The target is a PemK/MazF family toxin from a type II toxin-antitoxin system in a Gemmatimonadota bacterium, and the sequence used may be just one domain of it. The site combines an exposed strand edge with the loops and helices around it, and the binder is a 94-residue miniprotein.

Target sequence: MRQFDDDRGDPWVASVAEEDGGDYKGRFYLVLEGGGANRGHPAVALTDVRWNSLKTARRTLGTMSGVELRRRLRSALGRSRAP

Starting binder: MSEEEKILNERINGLGPGLYMMDVKDSIKFLEKNPDIEEILIYKIIGNRVYVLIRIKGKLEVFAADIFDKEDEKLKDELIKLIEKKKKELKKKQ

Modelled complex:
Amino acid sequence: MRQFDDDRGDPWVASVAEEDGGDYKGRFYLVLEGGGANRGHPAVALTDVRWNSLKTARRTLGTMSGVELRRRLRSALGRSRAP
Amino acid sequence: MSEEEKILNERINGLGPGLYMMDVKDSIKFLEKNPDIEEILIYKIIGNRVYVLIRIKGKLEVFAADIFDKEDEKLKDELIKLIEKKKKELKKKQ
């Protein structure tokens, strides 16, 4: 679990989720959940960011920069909304 | 800069389709054993991570191998050698 701020300074929590099954891409994926002004926002499942083990996912999440997390959040929100 | 390098940089920066991440041991197994890998185009080492652009089942994908401890570091050189070997082998099939 990793906390970071979005571009507006509002908090988000990055965590790792698991789906049943999976393929060579792995069954663990990145999830972003909003807090503060984003409380109540549906969880953002980044099913494109995957790991094959929880150990690797935890280590990777712990070393991601806030810049990277914000970038991935922006990209995911842009893909899920009409401009 | 090559088109492949542009694509890899975009994926690393979160500006396109995602990437899948493996520990270094599983990355080696993936490259050795996955029959669907058609091409290895380029790779890039940034910090403790090796990013690899591949073509798999007709699609361009990026995977990353994370290197966190001394055990992983021992396998990093093996991974790089394997990437170079597989890149040459797959190129000969084209």

At the outset, the binder's first strand pairs through backbone hydrogen bonds with the target's Asp48, Arg50 and Asn52. On one side, binder side chains meet the target's Tyr24 and Lys25. On the other, they meet Trp51 and a helical surface that includes Arg59, Thr60, Glu68 and Arg71.

Every structure here, and every call on whether binding rises, falls or holds, is computed rather than measured. Each step makes one or two swaps in the reference, meaning the best binder so far, and is compared with it.

## Step 1: position 68

Swapping phenylalanine 68 to glutamine leaves predicted binding about level with the reference. The binder's Phe68 sits in a loop and rests against the target's Arg59. The variant cannot be modelled with confidence, so what glutamine does there is uncertain, and the swap is not kept.

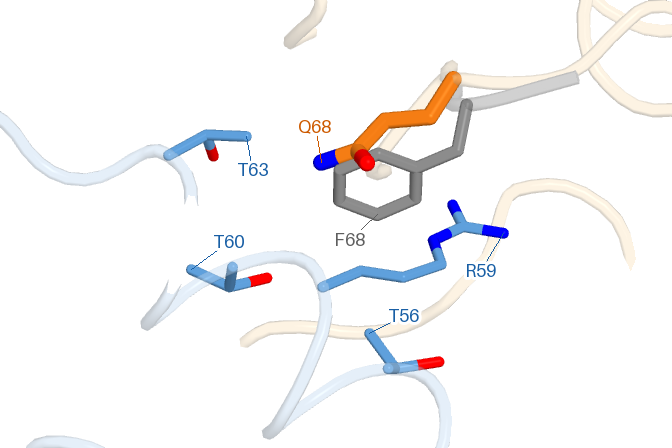
Phenylalanine 68 to glutamine near the target's Thr56, Arg59, Thr60 and Thr63, with the old side chain gray, the new one orange and target residues blue. Throughout, dashed lines are the polar contacts of just the one model drawn; a bond that most other predictions lack is treated as absent in the text.

## Step 2: position 22

With methionine 22 changed to glutamine, the interaction is expected to be essentially unaffected. This first-strand residue trades packing against the target's Asn52 for a hydrogen bond to it. An amide suits an asparagine partner, but the exchange appears to be even, and Met22 stays.

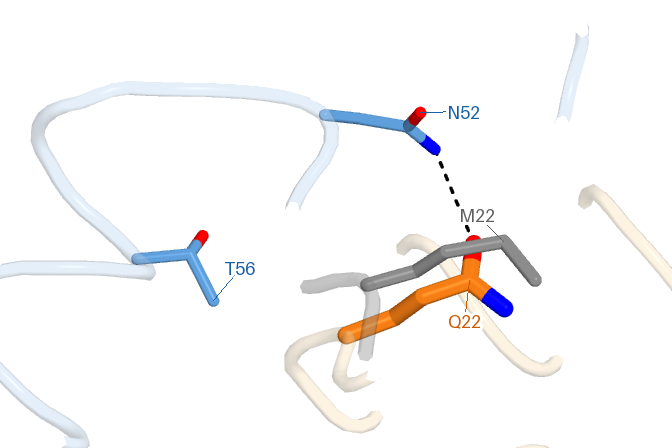
Methionine 22 to glutamine beside the target's Asn52 and Thr56.

## Step 3: position 20

With tyrosine 20 cut to alanine, the binder is predicted to hold the target about as firmly. The first-strand tyrosine lies against the target's Tyr24, Lys25 and Arg50, whereas alanine reaches only Lys25. The binder's Met21 picks up the target's Met64, which may offset the loss. The reference is unchanged.

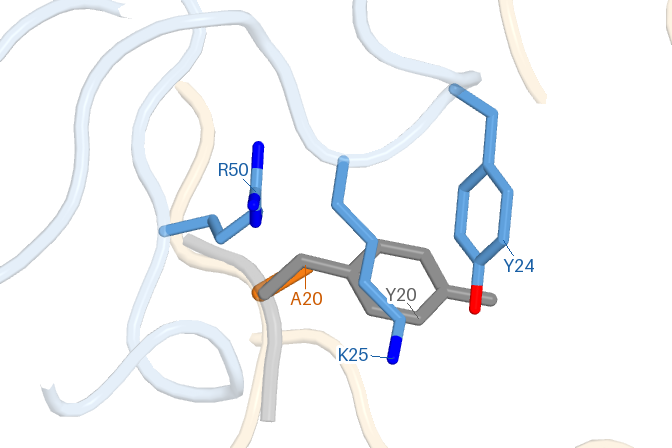
Tyrosine 20 to alanine among the target's Tyr24, Lys25 and Arg50.

## Step 4: position 18

For glycine 18 to isoleucine, the computed call is neutral. This loop position goes from grazing the target's Asp48 to pairing backbones with it. The binder's Pro17 and Leu19 gain packing on Asp48 and Lys25 respectively, while its Met21 loses the target's Thr60. The rearrangement brings no clear net benefit, so Gly18 stays.

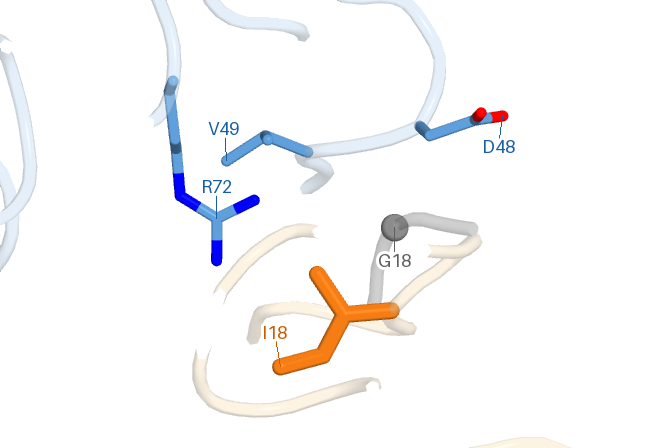
Glycine 18 to isoleucine near the target's Asp48, Val49 and Arg72.

## Step 5: positions 13 and 20

Swapping asparagine 13 to leucine and tyrosine 20 to phenylalanine improves predicted binding greatly. In the first helix, position 13 gives up a backbone hydrogen bond to the target's Arg71 and now only brushes it. Phe20 keeps the tyrosine's three partners, Tyr24, Lys25 and Arg50, without a hydroxyl to accommodate.

Elsewhere, the binder's Arg11 gains a backbone hydrogen bond with the target's Arg72, its Glu61 packs against Lys25, and its Met21 shifts from Thr60 to Met64. The binder may be seating better overall, though neither swap can be credited alone. Both enter the reference.

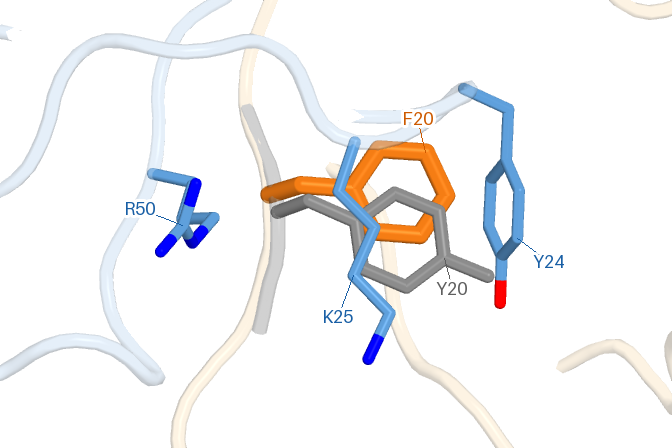
Tyrosine 20 to phenylalanine against the target's Tyr24, Lys25 and Arg50.

## Step 6: position 20

Under phenylalanine 20 to isoleucine, the predicted interaction is strongly disfavored. The ring's contacts with the target's Tyr24, Lys25 and Arg50 give way to a model too uncertain to read. A branched side chain may fit poorly where a flat ring lies well, since the earlier alanine result argues against lost bulk as the whole explanation. Phe20 stays.

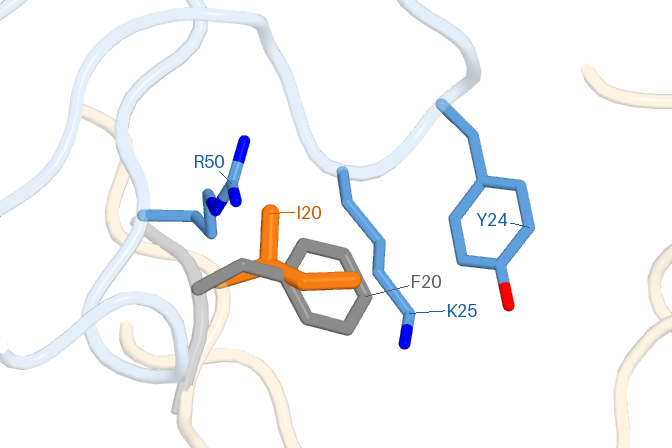
Phenylalanine 20 to isoleucine near the target's Tyr24, Lys25 and Arg50.

## Step 7: position 20

With phenylalanine 20 changed to aspartate, the modelled hold is far weaker. Aspartate touches the target's Lys25 and hydrogen bonds to its Gly26 backbone, but leaves Tyr24 and Arg50. The binder also loses its Phe30 contact with Tyr24 and its backbone bonds from Arg11 to Arg72 and Gly18 to Asp48. Despite the positive neighbors, this spot seems to favor a nonpolar surface over a carboxylate. The swap is dropped.

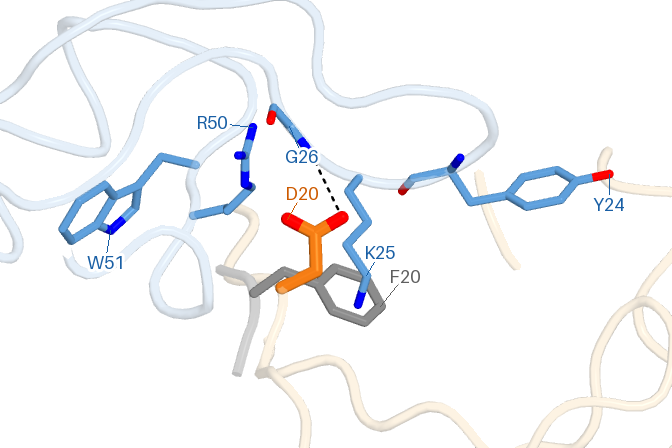
Phenylalanine 20 to aspartate among the target's Tyr24, Lys25, Gly26, Arg50 and Trp51.

## Step 8: positions 30 and 61

For phenylalanine 30 to histidine with glutamate 61 to phenylalanine, the computed call is strongly unfavorable. In the reference, Phe30 in the second helix rests on the target's Tyr24, and Glu61 in the fourth strand forms a salt bridge with Lys25. The variant has no reliable structure. Removing that charge pair or making the ring more polar could each be costly, and neither swap is kept.

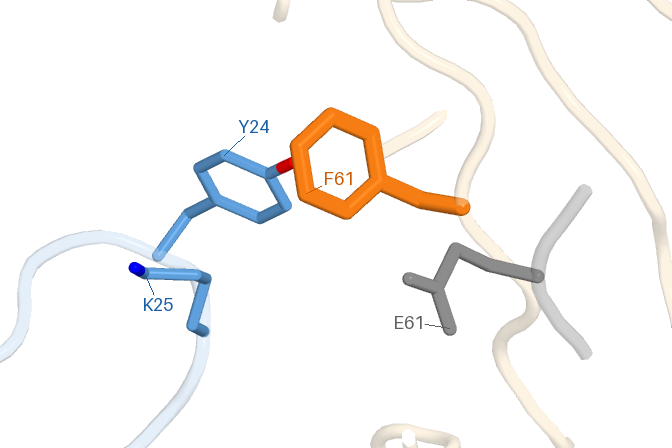
Glutamate 61 to phenylalanine near the target's Tyr24 and Lys25.

## Step 9: position 19

Swapping leucine 19 to phenylalanine lowers predicted binding. The first strand keeps its backbone bonds to the target's Asp48 and Arg50, and the binder's Leu13 and Leu15 gain contacts with Arg71. However, its Met21 loses Met64, and its Arg49 trades a salt bridge with the target's Glu68 for a hydrogen bond to Thr63. The larger ring may disturb its neighbors, so Leu19 stays.

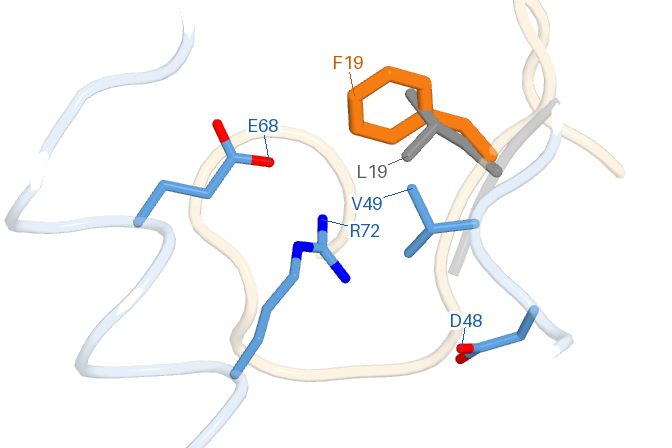
Leucine 19 to phenylalanine near the target's Asp48, Val49, Glu68 and Arg72.

## Step 10: positions 18 and 19

Under glycine 18 to alanine with leucine 19 to tyrosine, the interaction is expected to be strongly disfavored. Backbone bonds survive, Ala18 adds packing on the target's Asp48 and Val49, and Tyr19 hydrogen bonds to its Glu68. The binder's Met21 slips from Met64 to Thr60. Both rings tried at 19 thus coincide with losing Met64, although alanine's share here is unknown. Neither swap is kept.

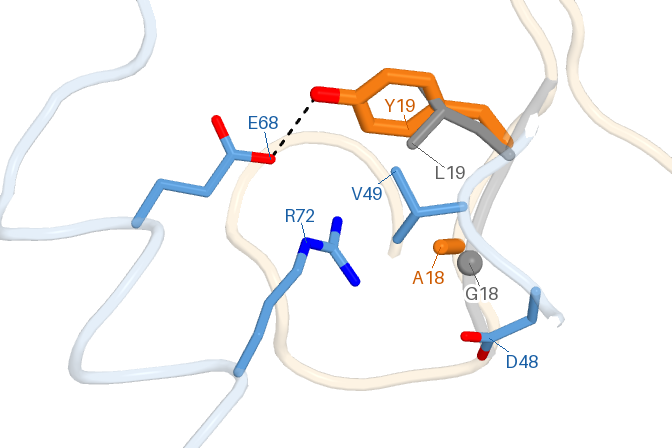
Leucine 19 to tyrosine and glycine 18 to alanine near the target's Asp48, Val49, Glu68 and Arg72.

## Step 11: positions 21 and 28

With methionine 21 to phenylalanine and isoleucine 28 to methionine, the binder is predicted to hold more firmly. Met21 touches the target's Trp51 and Met64, and Phe21 covers both plus Thr60. It keeps the backbone bond to Arg50 but loses that to Asn52, while the binder's Arg49 gains a hydrogen bond to Thr63.

The ring plausibly fills this largely nonpolar patch better. Position 28, in the second helix, makes no lasting target contact either way, but could contribute through the fold. Both swaps enter the reference.

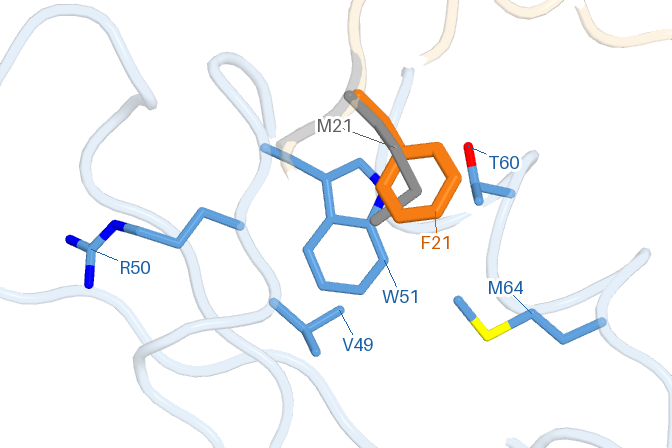
Methionine 21 to phenylalanine among the target's Val49, Arg50, Trp51, Thr60 and Met64.

## Step 12: positions 21 and 30

For phenylalanine 21 to tyrosine with phenylalanine 30 to tyrosine, the computed call is strongly unfavorable. Both rings keep their partners, Tyr21 adds a hydrogen bond to the target's Glu68, and the binder's Glu61 adds one to Tyr24. These contacts do not explain the drop, though partly burying a hydroxyl can cost more than its bond returns. Both phenylalanines stay.

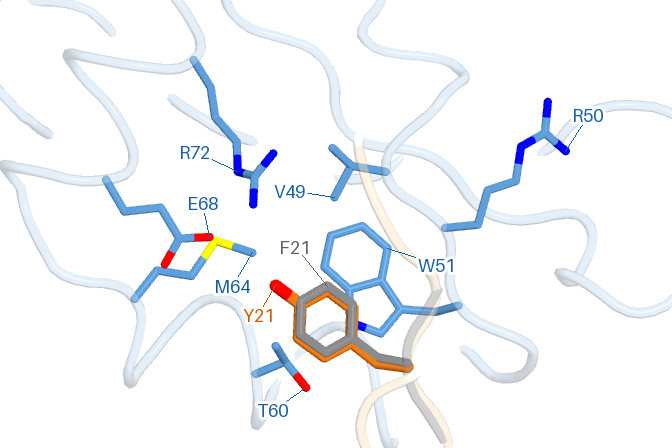
Phenylalanine 21 to tyrosine near the target's Trp51, Thr60, Met64 and Glu68.

## Step 13: positions 14 and 61

Swapping glycine 14 to asparagine and glutamate 61 to arginine weakens predicted binding sharply. Loop residue Gly14 skims the target's Arg71, Arg72 and Ser75, whereas Asn14 rests against Arg72. Arg61 replaces the salt bridge to the target's Lys25 with two positive charges close together. The binder's Arg11, Gly18 and Arg49 also lose hydrogen bonds. Repulsion is a likely contributor, but losing the flexible glycine may matter too. Both swaps are dropped.

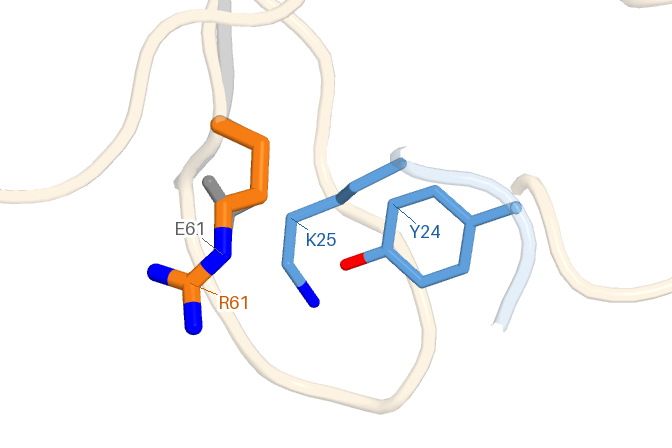
Glutamate 61 to arginine beside the target's Tyr24 and Lys25.

## Step 14: position 68

Under phenylalanine 68 to valine, the predicted interaction is disfavored. The binder's ring now spans the target's Thr56, Arg59 and Thr60, while valine reaches only Arg59. A salt bridge gained between the binder's Asp72 and Arg59 apparently does not compensate. Reach may matter, which would fit the neutral though uncertain result for the longer glutamine. Phe68 stays.

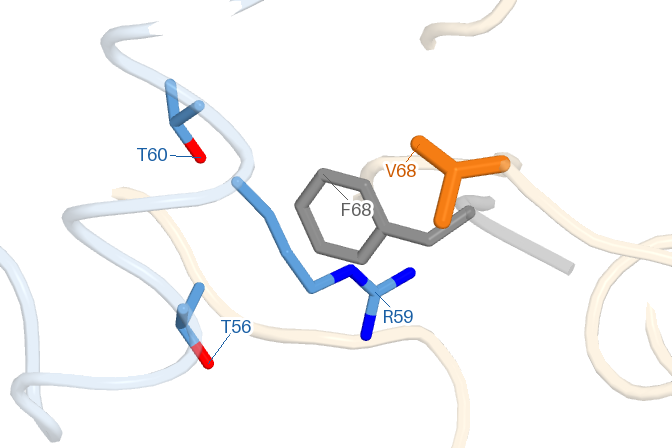
Phenylalanine 68 to valine near the target's Thr56, Arg59 and Thr60.

## Step 15: position 66

With aspartate 66 changed to proline, the modelled hold is firmer. In the fourth strand, Asp66 packs and hydrogen bonds against the target's Thr60, whereas proline only grazes Thr56 and Thr60. The binder's Arg49 loses its bond to Thr63, but Phe21 recovers backbone pairing with Asn52. Stiffening the backbone or removing a partly buried charge may let the first strand settle. Pro66 enters the reference.

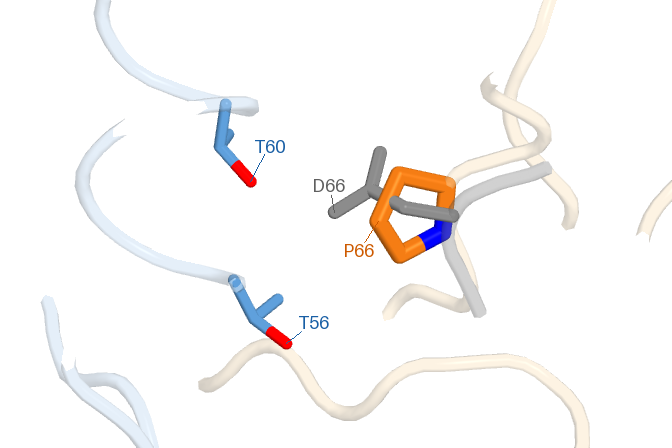
Aspartate 66 to proline near the target's Thr56 and Thr60.

## Step 16: positions 22 and 26

For methionine 22 to threonine with aspartate 26 to serine, the computed call is unfavorable. Thr22 still packs against the target's Asn52, and Ser26, in the second helix, still hydrogen bonds to it. The contacts leave the decline unexplained, and neither swap is kept.

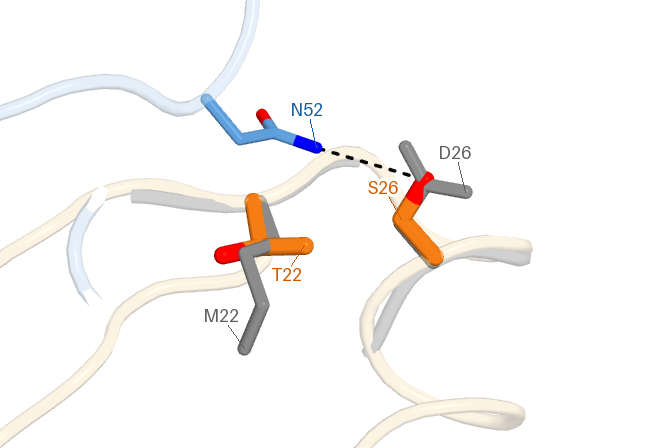
Methionine 22 to threonine and aspartate 26 to serine around the target's Asn52.

## The resulting design

The best design is the reference from step 15, carrying Leu13, Phe20, Phe21, Met28 and Pro66. Its predicted binding is far better than the starting binder's, and its interface is modelled with confidence.

Final binder: MSEEEKILNERILGLGPGLFFMDVKDSMKFLEKNPDIEEILIYKIIGNRVYVLIRIKGKLEVFAAPIFDKEDEKLKDELIKLIEKKKKELKKKQ

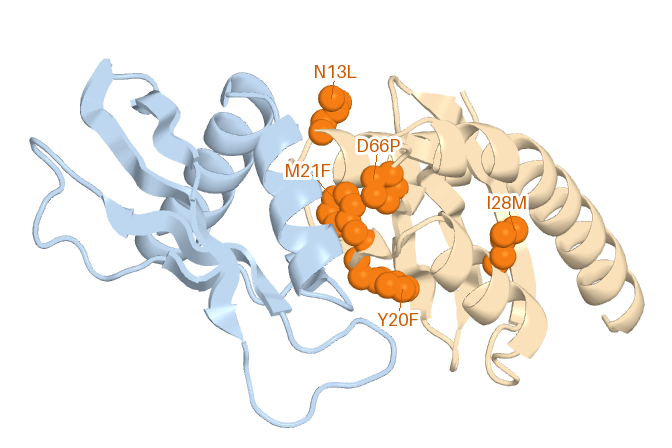
The final complex, with the target pale blue, the binder pale orange and the side chains that differ from the start as orange spheres.

## What this target wants

The predictions favor a binder whose residues 18, 19 and 21 hydrogen bond through the backbone to the target's Asp48, Arg50 and Asn52. Around that strand they favor nonpolar rings: the binder's Phe20 and Phe30 at the target's Tyr24, Phe21 on Trp51, Thr60 and Met64, and Phe68 across Thr56, Arg59 and Thr60. Leucine suits binder position 19, and proline does better than aspartate at 66.

At the rim, the favored design pairs the binder's Glu61, Arg49 and Asp69 with the target's Lys25, Glu68 and Arg59 respectively. Its Leu13 and Leu15 lie against Arg71, and its Met22 and Asp26 meet Asn52.

The predictions disfavor isoleucine or aspartate at binder position 20, an aromatic ring at 19 and valine at 68. Replacing Glu61, making the rings at 21 and 30 more polar, and shortening residues 22 and 26 also look risky, though the evidence comes only from paired swaps. An extra hydrogen bond is no guarantee of better predicted binding at this site.